# Fitting a minibinder to a DUF3293 domain

A binder at this site faced two kinds of chemistry. The DUF3293 domain-containing protein of Catenovulum agarivorans offered nonpolar side chains on strands and loops, bordered by polar residues and exposed backbone. Covering the former releases water favorably, but burying the latter is costly unless their hydrogen bonds are replaced.

Target sequence: MESLWQVYKSVYFELSQPLSAQLDFAIVTAHNPLGQICSAGQNATLDRLLQAEIVALSVPYRSLVGCDLQKSHMEKSWAVAVDKAVAIQLAKNYQQNALYWVSCDQLYLVPAMIGDGYRQELVGRFSDRVVSNYDFEQLAAI

Starting binder, 66 residues: SLRSKMLKNLNPELVEYMRRRLREEGFDDDDIDELILRAFFFYNIDSEDDAEEAVEEFISEAKARR

This is the structural model for those sequences.
Amino acid sequence: MESLWQVYKSVYFELSQPLSAQLDFAIVTAHNPLGQICSAGQNATLDRLLQAEIVALSVPYRSLVGCDLQKSHMEKSWAVAVDKAVAIQLAKNYQQNALYWVSCDQLYLVPAMIGDGYRQELVGRFSDRVVSNYDFEQLAAI
Amino acid sequence: SLRSKMLKNLNPELVEYMRRRLREEGFDDDDIDELILRAFFFYNIDSEDDAEEAVEEFISEAKARR
Repeated sequence: MESLWQVYKSVYFELSQPLSAQLDFAIVTAHNPLGQICSAGQNATLDRLLQAEIVALSVPYRSLVGCDLQKSHMEKSWAVAVDKAVAIQLAKNYQQNALYWVSCDQLYLVPAMIGDGYRQELVGRFSDRVVSNYDFEQLAAI
Repeated sequence: SLRSKMLKNLNPELVEYMRRRLREEGFDDDDIDELILRAFFFYNIDSEDDAEEAVEEFISEAKARR
């Protein structure tokens, strides 16, 4: 059985349009606090609250979907160009176990609520983890 | 500020090019820094041509909101 940390390391991101590597950014979700599956309505409410906080920061952002390759777990998320410390606090405010950090196309998994036994870990290149709906469907067919 | 800190790490010649062009198009100084950061977030801005393409997208967006 894989740990939550190992599951998080296998992430893919559905984007309609690519993002540049010229700014550092975080990927944060409000879905399923502490990894507990919530209803669609509960997650939509949490997402609206997170979106409002992001808008109030007056920084660049874009929505995306974090998922595994098989789409067995899908979470609406936000790419947000803020300082890493701010992003960590956002994730903790929504009781998220972890968040993603992207710097120079390097994708890091960053602990938030998951506990003191975890340290930030490089898990790959962000660009290698981006899929479109078309590309995602092609990868899943293999 | 967050925006001031992020702008300092970008190519200053391209930032100034975009600032001048956005001022020429009538954008407020308060909005310009946010738009420059959006350009570098969404596009690879490595030349004046790249920067001008981003400016043109912002002009097009502003017209569409009318």

The binder began with helix 1 near the target's A81 and D83, helix 3 across its L23 and P60, and the following loop beside its S20 and Q22. All structures and changes in binding were computed, and none was measured in the laboratory. Each design was built on, and compared with, the running best.

## 1. Positions 41 and 42

The first design changed F to I at both positions 41 and 42, in helix 3. The binder's F41 had nestled among target residues L19, L23, F25, P60, Y61, A79 and A81, while F42 touched L19 and R62. The calculation strongly disfavored the pair, and the starting binder was retained. No reliable complex emerged. Short, branched isoleucine may have filled space poorly, though neither substitution could be blamed alone.

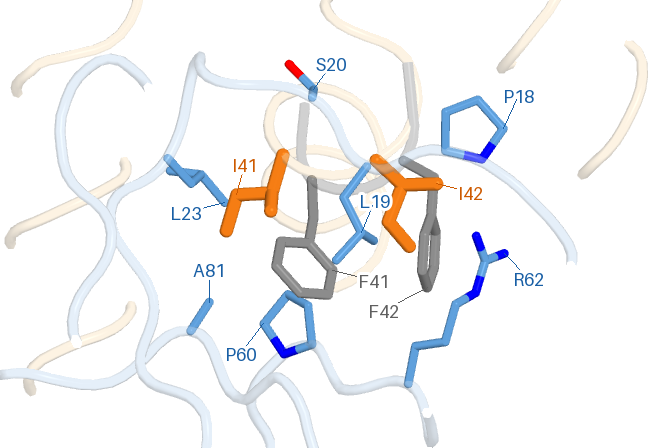
F to I at positions 41 and 42, overlaid on the earlier pose near target L19, L23, P60 and R62, with old side chains gray, new ones orange and target residues blue. Dashes in these pictures mark polar contacts in a single prediction; the text counts only contacts that most of the models share.

## 2. Position 42

The phenylalanine resting on the target's L19 and R62 was enlarged, F to W at position 42. This was favored by the calculation and became the running best. W42 stayed against R62, formed a backbone-to-backbone hydrogen bond with L19, and bonded to the backbone of Y61. Tryptophan's ring NH, a donor that phenylalanine lacks, plausibly suited this exposed backbone.

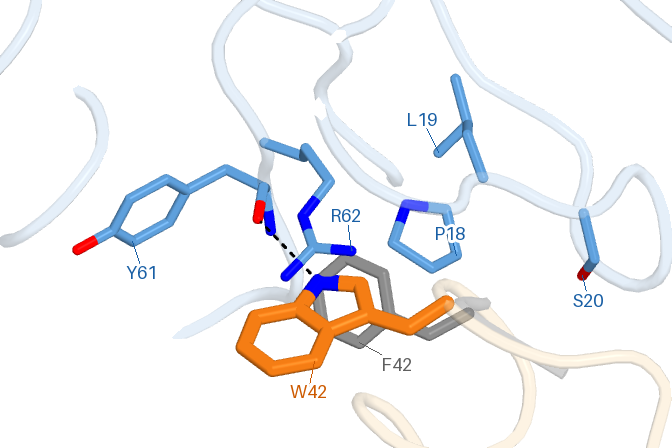
F to W at position 42, with target L19, Y61 and R62.

## 3. Position 10

L to A at position 10 shortened a loop residue that had leaned on the target's L23. The calculation disfavored it, so leucine stayed. A10 made no lasting target contact, and the binder's W42 lost its bond to Y61. A methyl group was probably too short to cover L23.

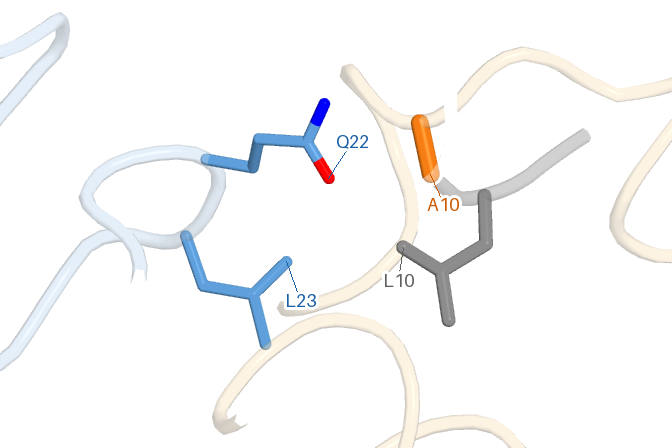
L to A at position 10, with target Q22 and L23.

## 4. Positions 6 and 34

M to Q at position 6 accompanied E to L at position 34. M6, in helix 1, had touched the target's A81; E34, in helix 3, had no regular partner. The calculation favored the design, and both substitutions were carried forward. Q6 hydrogen-bonded to the backbone of A81, while L34 settled against the target's V59 and P60. Either the polar bond or the added nonpolar cover could have supplied the gain.

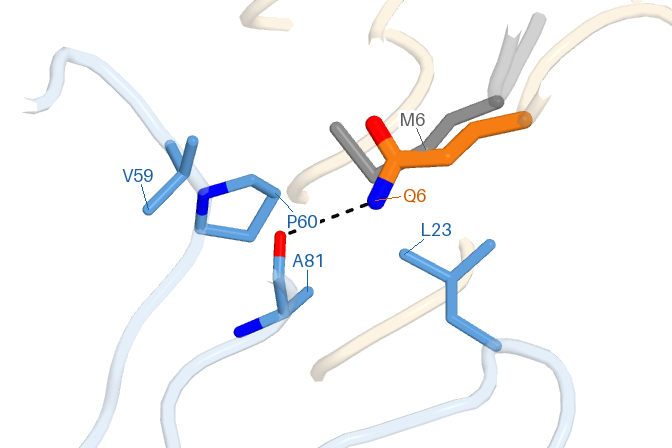
M to Q at position 6, with target L23, V59, P60 and A81.

## 5. Positions 6, 45 and 46

This design combined Q to N at position 6, I to T at position 45 and D to F at position 46. Q6 had bonded to the target's A81 backbone, and loop residues I45 (through its backbone) and D46 to the target's Q22. It was heavily disfavored and was set aside. The binder could not be placed with confidence. Asparagine's shorter reach and phenylalanine's lack of a polar group were both possible causes.

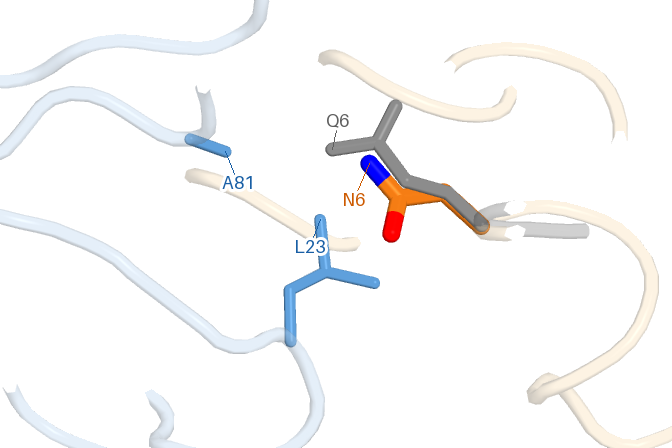
Q to N at position 6, overlaid on the earlier pose beside target L23 and A81.

## 6. Positions 40 and 43

F to E at position 40 was paired with Y to F at position 43. F40 had lain against the target's Q22 and Y43 against its P18, and both had bonded to S20 through their backbones. The calculation disfavored the pair, leaving the running best unchanged. The binder adopted a different pose, with E40 disengaged and F43 against the target's Q17 and R62. Trading a ring for a charge may have unseated the end of helix 3.

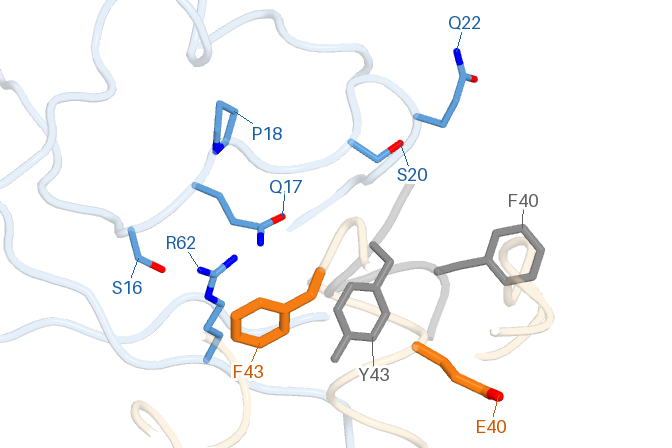
F to E at position 40 and Y to F at position 43, with target Q17, P18, S20, Q22 and R62.

## 7. Positions 42 and 45

Next came W to F at position 42 and I to P at position 45. W42 had engaged the target's L19, Y61 and R62, and the backbone of I45 had bonded to Q22. Strongly disfavored by the calculation, neither substitution was kept. F42 retained only R62, P45 merely grazed Q22, and the binder's D46 lost its bond to Q22. The reversal at position 42 probably contributed, and proline, having no backbone NH and little flexibility, may also have disturbed the loop.

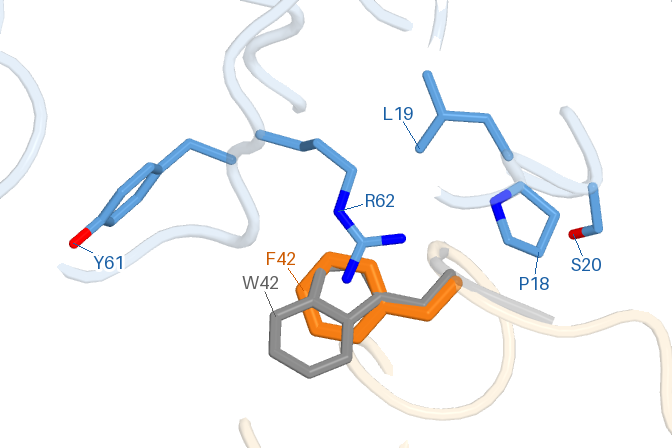
W to F at position 42, with target L19, Y61 and R62.

## 8. Positions 2, 5 and 53

The substitutions were L to F at position 2, K to Y at position 5 and E to R at position 53. In helix 1, L2 had touched the target's V82 and K5 had formed a salt bridge with D83; E53, in helix 4, had no stable contact. The calculation favored this design, which became the running best. F2 spread across target residues A81, V82, D83 and W101, Y5 hydrogen-bonded to D24, and R53 remained unengaged. The binder's Q6 now also lay against D24. Broader packing by helix 1 may have outweighed the lost salt bridge, although no substitution was tested separately.

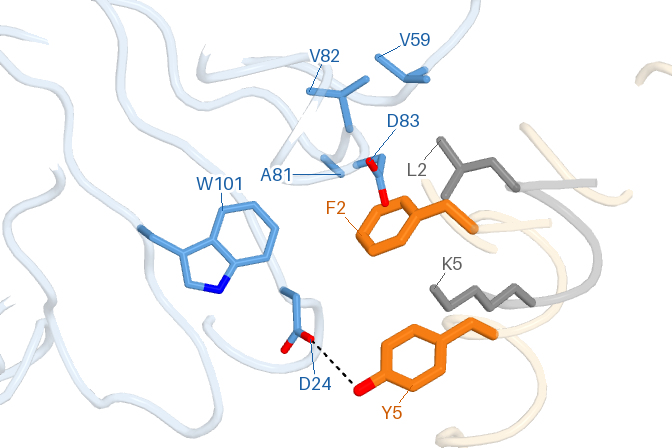
L to F at position 2 and K to Y at position 5, with target D24, V82, D83 and W101.

## 9. Position 6

Q to K at position 6 replaced an amide that by then lay against the target's L23 and D24 and bonded to the D24 backbone. The result was sharply disfavored, and glutamine remained. No dependable pose was found. Despite the nearby aspartate, this position seemed to need a neutral group: lysine is costly to bury, and its side chain cannot accept a hydrogen bond.

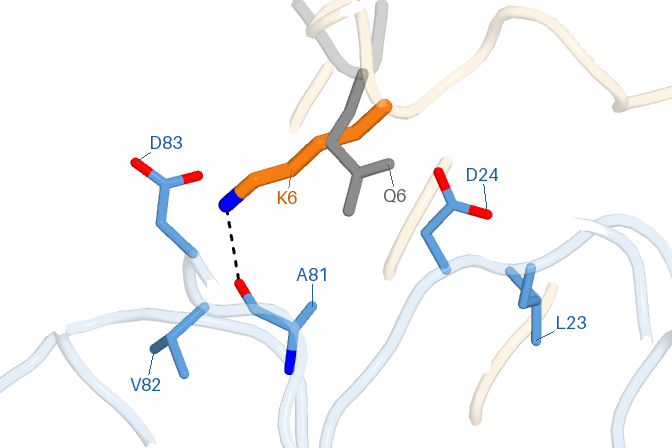
Q to K at position 6, with target L23, D24 and A81.

## 10. Positions 37 and 41

L to F at position 37 was combined with F to M at position 41. L37 had touched the target's L23 and P60, beside the pocket holding F41. The calculation strongly disfavored the combination, and it was dropped. The complex had no trustworthy arrangement. A ring at 37 may have crowded the surface, or flexible methionine may have filled the pocket less well.

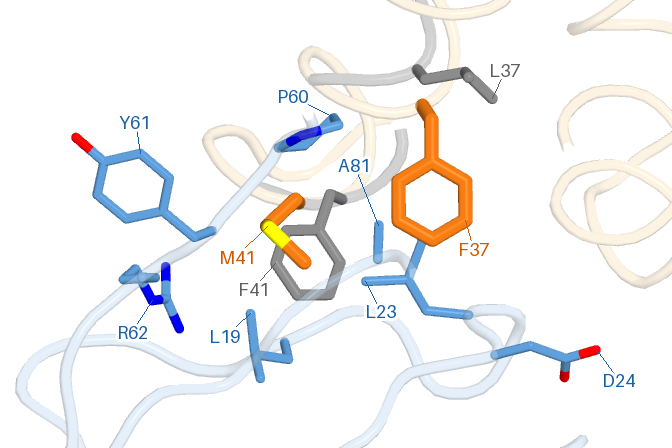
L to F at position 37 and F to M at position 41, with target L19, L23, P60 and Y61.

## 11. Positions 29, 38 and 44

This design carried D to E at position 29, R to K at position 38 and N to P at position 44. D29 had no consistent partner, R38 rested on the target's P60, and N44 bonded to its S20. The calculation was essentially indifferent, and the running best stood. E29 stayed unengaged, K38 still met P60, and P44 only brushed S20 and Q22. New backbone bonds from binder residues 41 to 43 to the target's S20 and A21 perhaps offset the losses.

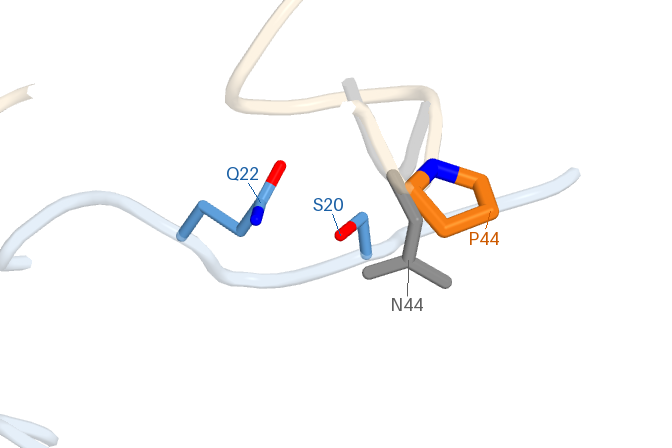
N to P at position 44, with target S20 and Q22.

## 12. Position 41

F to Y at position 41 added a hydroxyl to the ring enclosed by the target's L19, L23, F25 and their neighbors. The calculation disfavored this by a wide margin, so phenylalanine was kept. Y41 preserved most of the packing and bonded to the backbone of A79, but lost A81. The new bond probably failed to repay the cost of fitting a hydroxyl into a snug, nonpolar pocket.

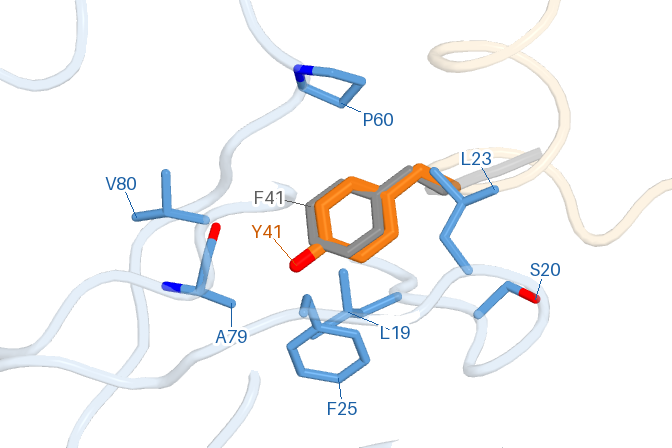
F to Y at position 41, with target L19, L23, F25, P60 and A79.

## 13. Positions 34, 37 and 41

Helix 3 received L to Q at position 34, L to F at position 37 and F to Y at position 41. L34 had covered the target's S58, V59 and P60, L37 its L23 and P60, and F41 the pocket. The design was strongly disfavored and went no further. Its placement was uncertain. Tyrosine alone might have accounted for the result, so little could be learned about the leucines.

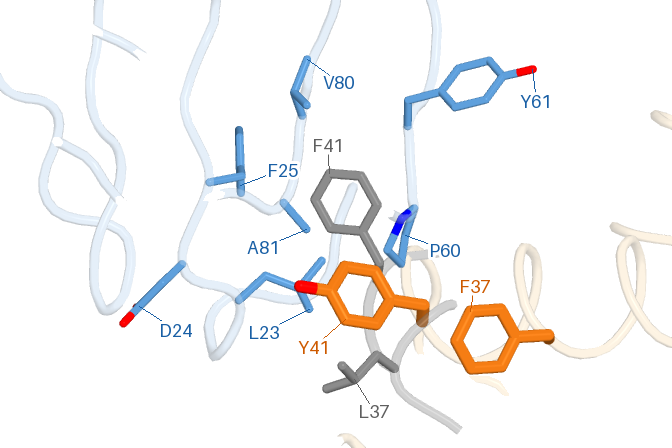
L to F at position 37 and F to Y at position 41, with target L23, F25, P60 and Y61.

## 14. Position 40

F to I at position 40 altered a residue that lay on the target's Q22 and L23 and bonded through its backbone to S20. The calculation strongly disfavored it, and F40 stayed. I40 kept all these interactions, although the binder's R38 left P60. The contacts did not explain so large an effect.

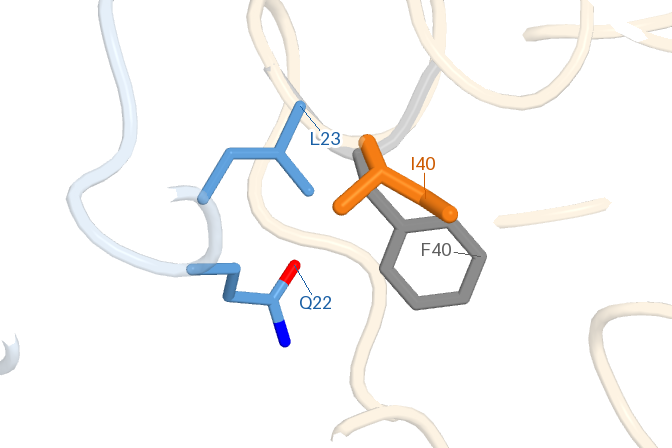
F to I at position 40, with target Q22 and L23.

## 15. Positions 6, 34 and 41

Q to E at position 6 joined L to H at position 34 and F to Y at position 41. The old residues had met the target's L23 and D24, its S58 to P60 stretch, and its pocket, respectively. This design was heavily disfavored and was discarded. No credible pose resulted. Glutamate may have been repelled by D24, but the tyrosine again obscured individual effects.

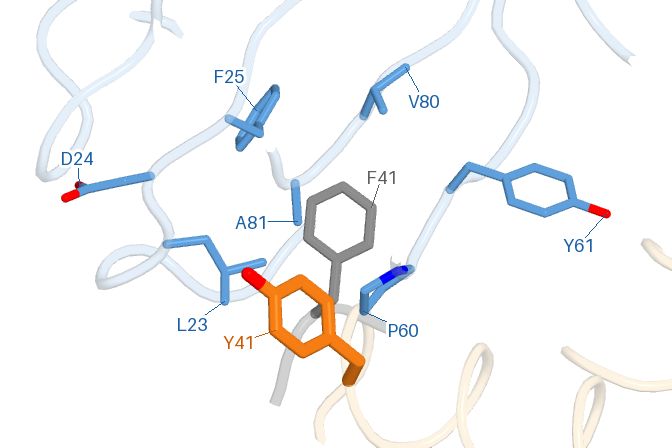
F to Y at position 41, with target L23, F25, P60, Y61 and A81.

## 16. Positions 6 and 45

Q to S at position 6 came with I to L at position 45. Q6 had bonded to the target's D24 backbone, and the backbone of I45 to Q22. The calculation weighed strongly against the pair, and the running best held. The binder's position was left unresolved. Serine was probably too short to replace glutamine, though leucine could also have altered the loop.

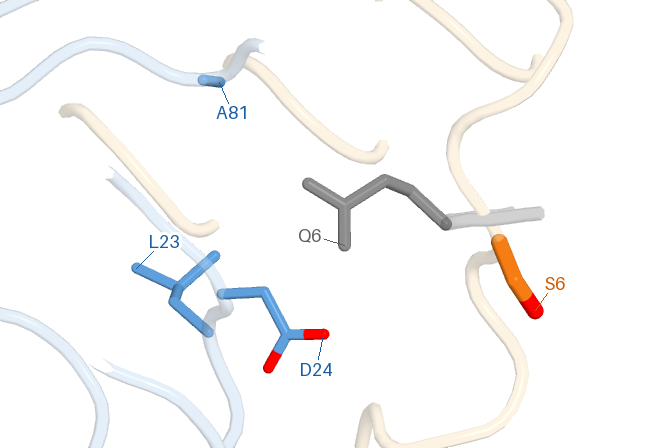
Q to S at position 6, with target L23, D24 and A81.

## 17. Positions 9 and 38

N to K at position 9 was made alongside R to V at position 38. N9, in helix 1, had no persistent contact, while R38 lay on the target's P60. The calculation favored the design, and both substitutions were adopted. K9 formed a salt bridge with the target's D24, and V38 maintained the packing on P60. Charge pairing and a compact nonpolar contact were both plausible contributors.

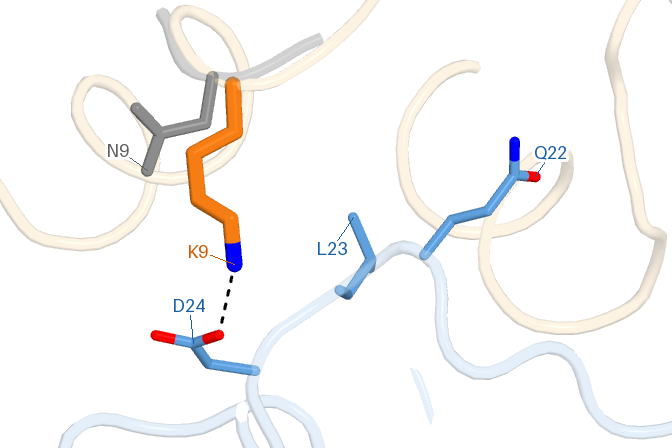
N to K at position 9, with target Q22, L23 and D24.

## What the predictions favored

Design 17 was the best overall, with a confidently modelled interface and predicted binding far better than the start. It accumulated the substitutions of designs 2, 4, 8 and 17.

Final binder: SFRSYQLKKLNPELVEYMRRRLREEGFDDDDIDLLILVAFFWYNIDSEDDAERAVEEFISEAKARR

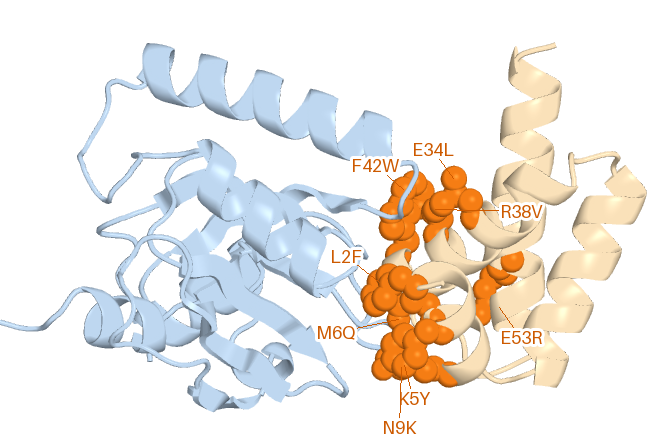
The final complex, with the target pale blue, the binder pale orange and side chains that differ from the start as orange spheres.

The predictions favored phenylalanine at binder position 41, in the pocket formed by the target's L19, L23, F25 and their neighbors. Around it, they favored nonpolar cover: L10 and L37 on the target's L23, L34 and V38 on its P60, and F2 against its V82 and W101. Phenylalanine was also preferred at position 40.

At the polar border, the favored binder used W42 to reach the target's Y61 backbone, a neutral Q6 for the D24 backbone, Y5 and K9 beside D24, and loop residues 45 and 46 to bond with Q22. Several of these choices were supported only in combination.

The clearest things to avoid, according to the calculation, were a hydroxyl on the ring at 41, lysine at 6, isoleucine at 40 and alanine at 10.